Nanobody design against a betaproteobacterial cAMP regulatory protein

Target sequence: METVRFLQQQPLFGGVGDAATQAIMQLMRPQEFAAGEVIVHEGDDGDSLFVICSGTVEVLKACPTAADPLGKRIAVLGVGDVFGEMELIDMQHRSASIRTLEPVRVLALDNGSLFRVYESDPPTFTLIVMNLARELSRRLRCIDDLAVRSPGTAAPATSD

Starting nanobody: QVQLQESGGGLVQAGGSLRLSCAASEHSFSNYPTGWFRQAPGKEREFVAAILRYDGSTYYADSVKGRFTISRDNAKRTQYLQMSSLKPEDTAVYYCAANGSYFGGVVFDNMDYWGQGTQVTVSS

Computed backbone of the complex, before any changes:
């Protein structure tokens, strides 16, 4: 079901060629979840990132006033989106919970498998790490912009 | 520079329909999360509908499922919100939003670009 082309279209695999993508895909573990399952609990140890192959998930952050025991929904992720990537890099506890909204399939890449890419194909490992760094940098810039702007008003246009 | 401009708002009777449009000045909506949010007087802004990044699949708030349809025409740089079976509770300012290069789906508190909003008023 999942293809090399599917992965290559994702930001995480930017610049990674066909053979390298195939090799990484073979190191990834397919997993399936029913609707309403929690893939990642906030506070747990984690060593894997996940690429969503089908379905949607919600991101929940603990919030004292939320009715849901897992907290407030802060995002919805769909096909092609990645989660769990920060804990793969910094080896910290999971920063949010991830719960499925419908049946979901993912591909998981653990820290040990990423290290095998480093050992066998350092240029490809470097591309993956740079792609993660670019996405984290962009996320930080978006958070900075939100802290300055009032949500729900006409926002200033930004150039690329 | 991306600018978003909503249109199509107005006064409509309960049970009626409206179609909102959101035109982008210089940027295609394709390959980015895009969507609609709304804010009623005295309430926090809430999510309405989104088109997700990779396959163009759609996601809706529970309060509008089955009544609203989000779509887009990438060649015209326009996204649409078709609203039907409108209720007084749908009265709000509706905002078009988009991310430029965000790594992820629709982040409810963190979209890169926003329009100025268009008023929708549903009378009983």

The site on the cAMP regulatory protein spanned the strand from Arg73 to Leu77, the stretch from Val79 to Val82, the region around Gln10 and Pro11, and the helix bearing Glu135 and Arg139. The nanobody reached it through CDR2 and CDR3. Numbering was sequential along each chain, with no antibody scheme. Every structure and outcome here came from prediction, not from measurement. The template was the best design at each point, and all changes were to the binder.

Trial 1. CDR3 received glutamate in place of Gly104 and asparagine in place of Gly105, both of which had grazed target Leu77 and Asp81. The predicted interface was less stable, and the template stayed. The variant could not be placed reliably. An acid near Asp81 or crowding at position 105 may have been responsible.

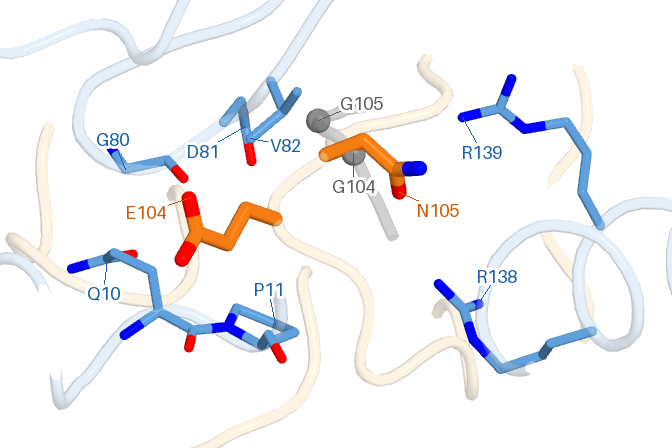
Glu104 and Asn105 laid onto the template pose near target Asp81, Val82 and Arg139, with old side chains gray, new ones orange and target residues blue. Only one of the repeated predictions is pictured each time, with dashes for its possible hydrogen bonds; the discussion ignores those that don't recur across predictions.

Trial 2. The changes were proline in place of Tyr59 (CDR2) and glutamine in place of Gly104. The tyrosine had hydrogen-bonded to target Arg73 and rested on Val76 and Leu101; the glycine had made little contact. The binder showed a predicted gain in affinity and became the template. Its pose shifted: Pro59 kept only Val76, while binder Phe47 and Leu52 settled against target Val76 and Leu77. Gln104 hydrogen-bonded to target Glu85 and the Val82 backbone, suggesting that a neutral donor suited this acidic spot, though neither change was tested alone.

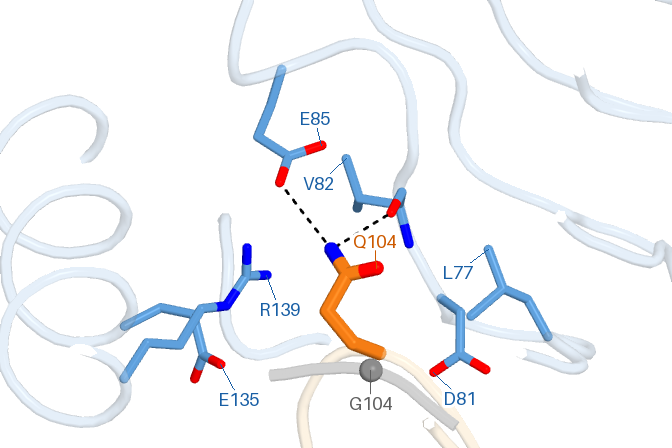
Glutamine in place of Gly104, with target Asp81, Val82 and Glu85.

Trial 3. The binder took lysine in place of Arg53, leucine in place of Phe103, tyrosine in place of Gln104 and serine in place of Gly105. On the target, Arg53 had formed a salt bridge with Asp81 and hydrogen bonds with Gln10 and the Gly80 backbone. Phe103 had lain against Pro11, Val82 and Glu135, Gln104 had bonded to Val82 and Glu85, and the Gly105 backbone to Asp81. The variant was predicted to bind far worse and was dropped. No dependable pose emerged, perhaps because several neighbouring anchors were disturbed together.

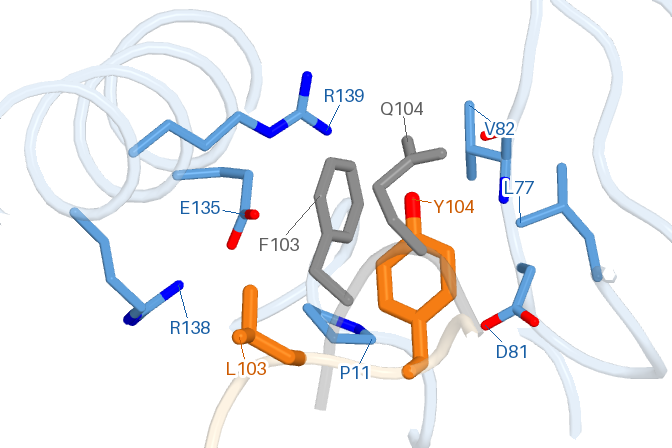
Tyr104 and Leu103 laid onto the template pose near target Pro11, Val82 and Glu135.

Trial 4. The changes were isoleucine in place of Leu52, asparagine in place of Arg53, phenylalanine in place of Tyr102 and tyrosine in place of Phe108. Leu52 had touched target Leu77, Arg53 had paired with Asp81, Tyr102 had brushed Pro11, and Phe108 had covered Arg73 through Val76. This was a far weaker binder in prediction and was set aside. Its placement was uncertain. Short, neutral asparagine could not have kept the salt bridge, which was one possible cause.

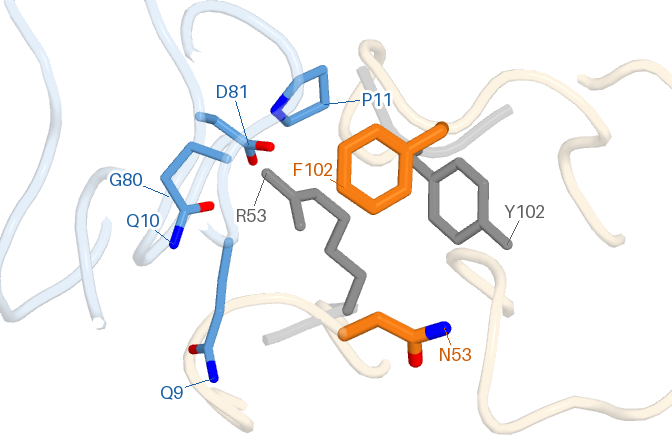
Phe102 and Asn53 laid onto the template pose near target Gln10, Pro11 and Asp81.

Trial 5. CDR3 took phenylalanine in place of Ser101 and aspartate in place of Phe108. The serine had skimmed target Glu135 and Arg138, while Phe108 had lain along the Arg73 to Val76 strand. The modelled interface was much less stable, and the template stayed. No reliable pose was found. Exchanging a ring for a small acid over a largely nonpolar strand seemed the likelier cause.

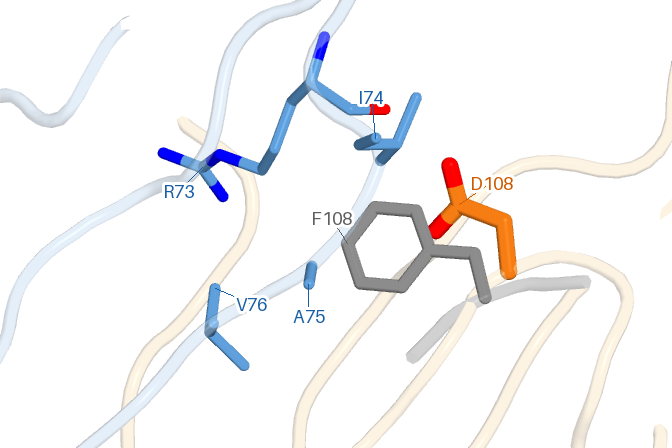
Asp108 laid onto the template pose beside target Arg73 through Val76.

Trial 6. The binder received valine in place of Leu52, glycine in place of Ser101, lysine in place of Tyr102 and tyrosine in place of Phe103. Leu52 had met target Leu77, and Phe103 had met Pro11, Val82 and Glu135; the other two had been peripheral. A large loss of affinity was predicted, and nothing was kept. The complex was poorly defined. Valine may have fallen short of Leu77, or the hydroxyl at 103 may have lacked room.

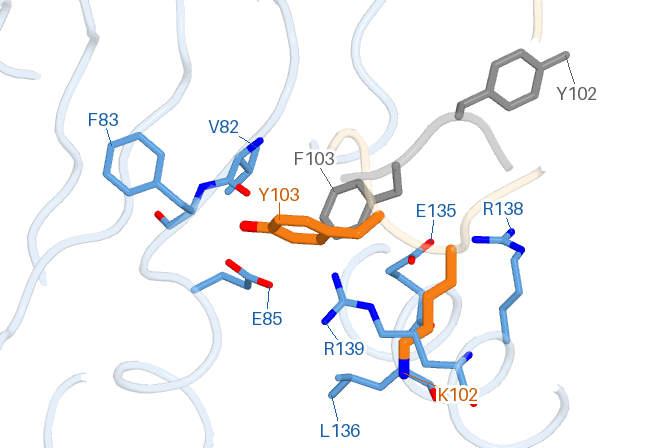
Tyr103 and Lys102 laid onto the template pose near target Val82, Glu135 and Arg139.

Trial 7. The only change was tryptophan in place of Val107, which had touched just Ala75 of the target. The variant was expected to bind better and became the template. The indole reached target Val59, Ile74, Ala75, Leu77 and Arg139, and the backbone of binder Tyr60 gained a hydrogen bond to target Arg73. The ring apparently filled a mostly hydrophobic space that valine had left open.

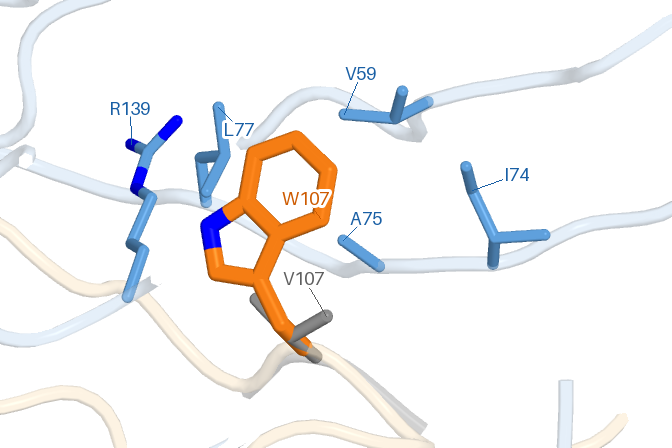
Tryptophan in place of Val107, with target Val59, Ile74, Ala75, Leu77 and Arg139.

Trial 8. The changes were tyrosine in place of Asp55, tyrosine in place of Gly100, isoleucine in place of Phe103 and glutamate in place of Trp107. Asp55 had rested on target Val79, and Gly100 had no lasting contact. Phe103 had sat among target Pro11, Leu12, Val82, Leu132 and Glu135, and Trp107 in the space by Leu77. The result was a much weaker predicted binder and was discarded. It had no trustworthy pose, plausibly because two rings had left hydrophobic sites and a charge had entered one.

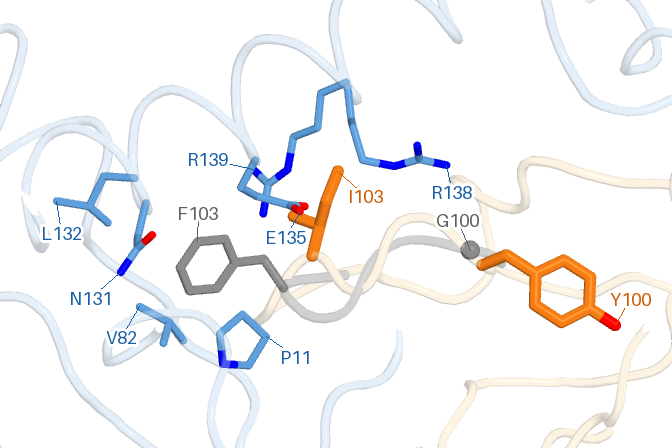
Ile103 and Tyr100 laid onto the template pose near target Pro11, Leu132 and Glu135.

Trial 9. CDR3 received glycine in place of Tyr102, which had leaned on target Pro11, and tyrosine in place of Trp107, which had reached from Val59 to Arg139. The computed interface was more stable, and both changes entered the template. Gly102 only grazed the target, and Tyr107 retained Ala75 and Leu77. The reduced contacts did not explain the gain.

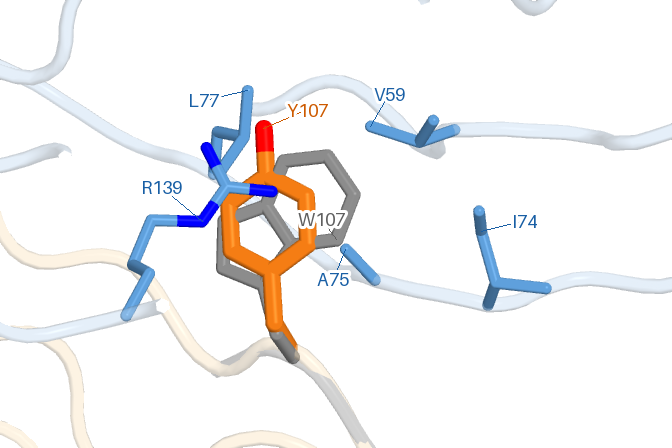
Tyrosine in place of Trp107, with target Val59, Ala75, Leu77 and Arg139.

Trial 10. Leucine went in place of both Phe103 and Phe108. The first had occupied the target pocket lined by Pro11, Leu12, Val82 and Leu132; the second had covered Arg73 through Val76. Predicted affinity fell sharply, and the template stayed. Leu103 touched only Pro11. Leu108 kept the backbone bond to target Ile74 but packed only against Lys72 and Ile74. Hydrophobicity alone seemed insufficient without the breadth of a ring.

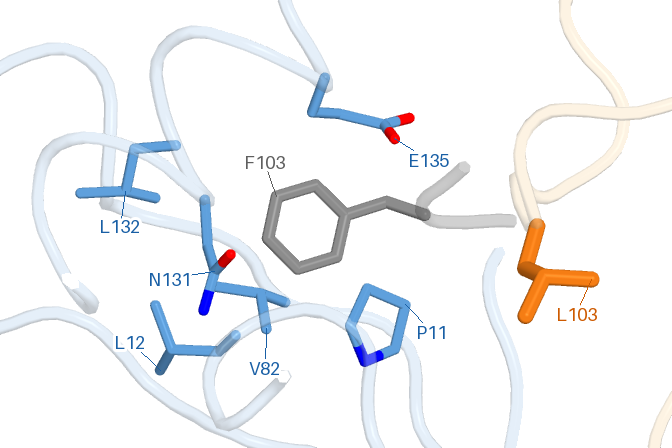
Leucine in place of Phe103, with target Pro11, Leu12, Val82 and Leu132.

Trial 11. The changes were alanine in place of Pro33 (CDR1), phenylalanine in place of Ser101, histidine in place of Gln104 and threonine in place of Asn110. Pro33 had no steady contact, Ser101 had brushed target Arg138, and Gln104 by now only grazed Leu77 and Asp81. Asn110 had touched target Arg139 and Cys142, its backbone bonding to Arg138. The variant was predicted to bind better and became the template.

His104 hydrogen-bonded to target Glu85, Arg139 and, through its backbone, Glu135. Imidazole can both donate and accept, which may have suited these mixed charges. Phe101 met target Pro11, Thr110 met Cys142 and Ile143, and Ala33 made no steady contact. Binder Phe103 also gained a backbone bond to target Val82. No single change could be credited, but Phe101 was tolerated here, pointing toward Asp108 as the difficulty in trial 5.

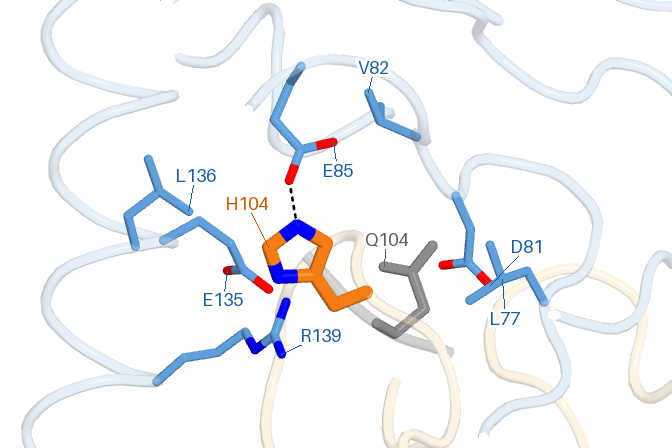
Histidine in place of Gln104, with target Glu85, Glu135 and Arg139.

Trial 12. The binder took asparagine in place of Leu52, which had packed against target Thr56 and Leu77, and isoleucine in place of Asp109, which had skimmed Leu146. It was a far weaker binder by prediction and was not kept. Its position on the target was unresolved. A polar amide probably made a poor partner for Leu77, although Ile109 may have contributed.

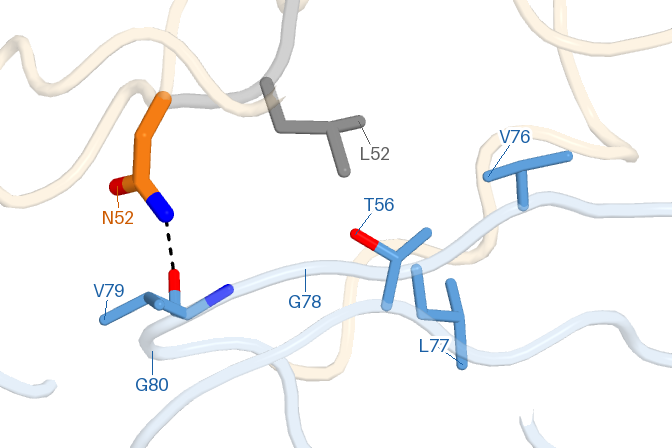
Asparagine in place of Leu52, with target Thr56, Leu77 and Val79.

Trial 13. The changes were lysine in place of Arg53 and phenylalanine in place of Asn99 (CDR3). Arg53 had engaged target Gln10, Pro11, Gly80 and Asp81, while Asn99 had only brushed Arg138. The predicted interface was far less stable, and the template stayed. Lys53 held no steady contact, and Phe99 merely grazed target Glu135. Binder Leu52 lost target Leu77, and binder Tyr54 lost Phe6 and Gln9 while gaining Gly80. Positive charge alone seemed unable to replace arginine's flat, multiply bonding guanidinium group.

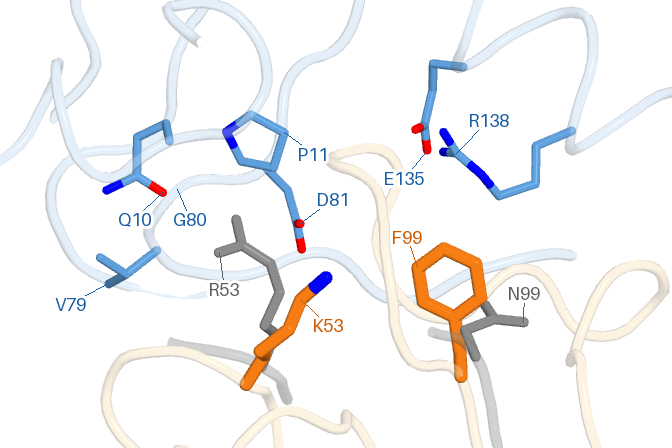
Lysine in place of Arg53 and phenylalanine in place of Asn99, with target Gln10, Asp81 and Glu135.

Trial 14. CDR3 received serine in place of Phe101, which had rested on target Pro11, and isoleucine in place of Tyr107, which had touched Val59, Ala75, Leu77 and Arg139. The binder showed a large computed loss of affinity and was dropped. Ser101 hardly met the target, and Ile107 reached only Ala75, as valine once had. Binder Arg53 and His104 also lost contacts. The result fitted a preference for a ring at 107, though the serine clouded that reading.

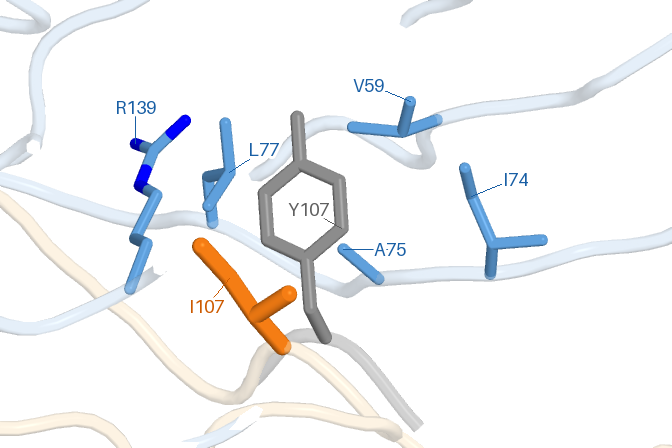
Isoleucine in place of Tyr107, with target Val59, Ala75, Leu77 and Arg139.

Trial 15. The changes were leucine in place of Tyr54, threonine in place of Ser57, aspartate in place of Gly105 and alanine in place of Asp112. Tyr54 had touched target Phe6, Gln10 and Val79 and hydrogen-bonded to Gln9, and Ser57 had grazed Thr56. The Gly105 backbone had bonded to target Asp81, and Asp112 had formed a salt bridge with Arg138. Binding was expected to be much worse, and the template stayed. No convincing pose formed. Repulsion between Asp105 and target Asp81 and the removed salt bridge were both plausible causes.

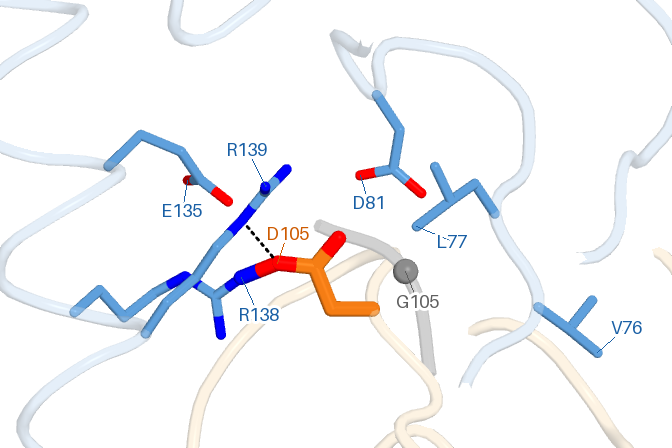
Aspartate in place of Gly105, with target Leu77, Asp81 and Arg139.

Trial 16. The sole change was leucine in place of Phe108, which had covered target Arg73 through Val76 and paired backbones with Ile74. This was a far weaker predicted binder and was rejected. Leu108 only brushed Ile74, and in CDR2 Leu52 lost target Leu77 while Arg53 lost Gln10 and Pro11. The ring therefore appeared to steady the whole pose.

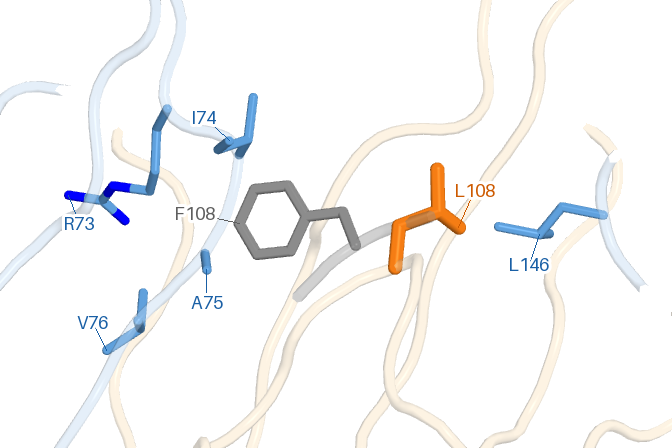
Leucine in place of Phe108, with target Arg73 through Val76.

Trial 17. The binder took asparagine in place of Tyr54 and proline in place of Phe103. Tyr54 had contacted target Phe6, Gln9, Gln10 and Val79, and Phe103 had filled the pocket between Pro11 and Leu132. The modelled interface was less stable, and the template stayed. Asn54 hydrogen-bonded to target Gln10 and the Val79 backbone. Pro103 kept Pro11, Leu12, Glu135 and the backbone bond to Val82, but no longer packed against Val82 or Leu132. The retained contacts may have limited the cost of losing both aromatic rings.

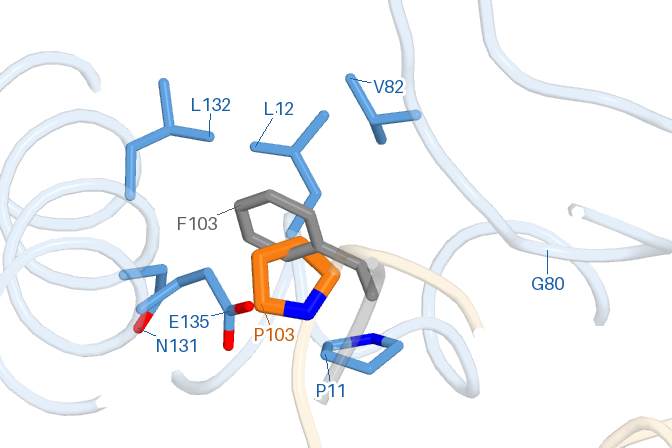
Proline in place of Phe103, with target Pro11, Leu12, Val82 and Leu132.

Trial 18. CDR3 received proline in place of Val106, which had paired backbones with target Val76, and glutamate in place of Asp112, the partner of target Arg138. A large loss of affinity was predicted, and the template stayed. Glu112 kept the salt bridge, but Pro106 only skimmed the strand, and binder Leu52 and Arg53 lost contacts. Proline lacks an amide hydrogen, so broken backbone pairing was the likelier cause.

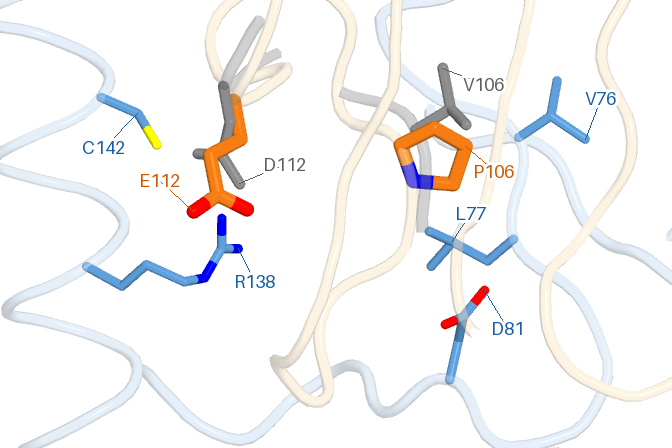
Proline in place of Val106 and glutamate in place of Asp112, with target Val76 and Arg138.

The best design came from trial 11. It differed from the start by Ala33, Pro59, Phe101, Gly102, His104, Tyr107 and Thr110, and was predicted to bind far better, with a confidently modelled interface.

Final nanobody: QVQLQESGGGLVQAGGSLRLSCAASEHSFSNYATGWFRQAPGKEREFVAAILRYDGSTPYADSVKGRFTISRDNAKRTQYLQMSSLKPEDTAVYYCAANGFGFHGVYFDTMDYWGQGTQVTVSS

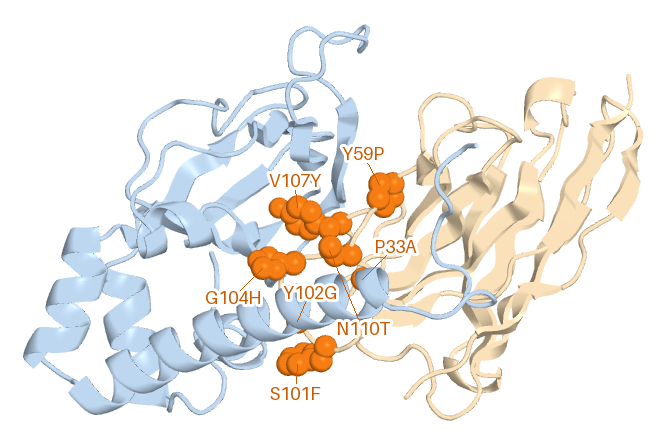
The final complex, with the target pale blue, the binder pale orange and side chains that differ from the start as orange spheres.

The predictions favored a CDR3 paired with the target strand through the backbones of Val106 and Phe108, with aromatic side chains on three surfaces: Phe103 between target Pro11 and Leu132, tyrosine or tryptophan at 107 beside Leu77, and Phe108 over Arg73 to Val76. Single changes supported the rings at 107 and 108; the other preferences were inferred from combined changes.

The favored polar contacts were binder Arg53 with target Asp81 and Gln10, histidine at 104 between target Glu85 and Arg139, and an acid at 112 facing target Arg138. Binder Leu52 and Tyr54 supplied packing around them, and position 105 was best left as glycine. The predictions disfavored aliphatic or acidic replacements for the CDR3 rings, acids near target Asp81, lysine at 53 and proline at 106.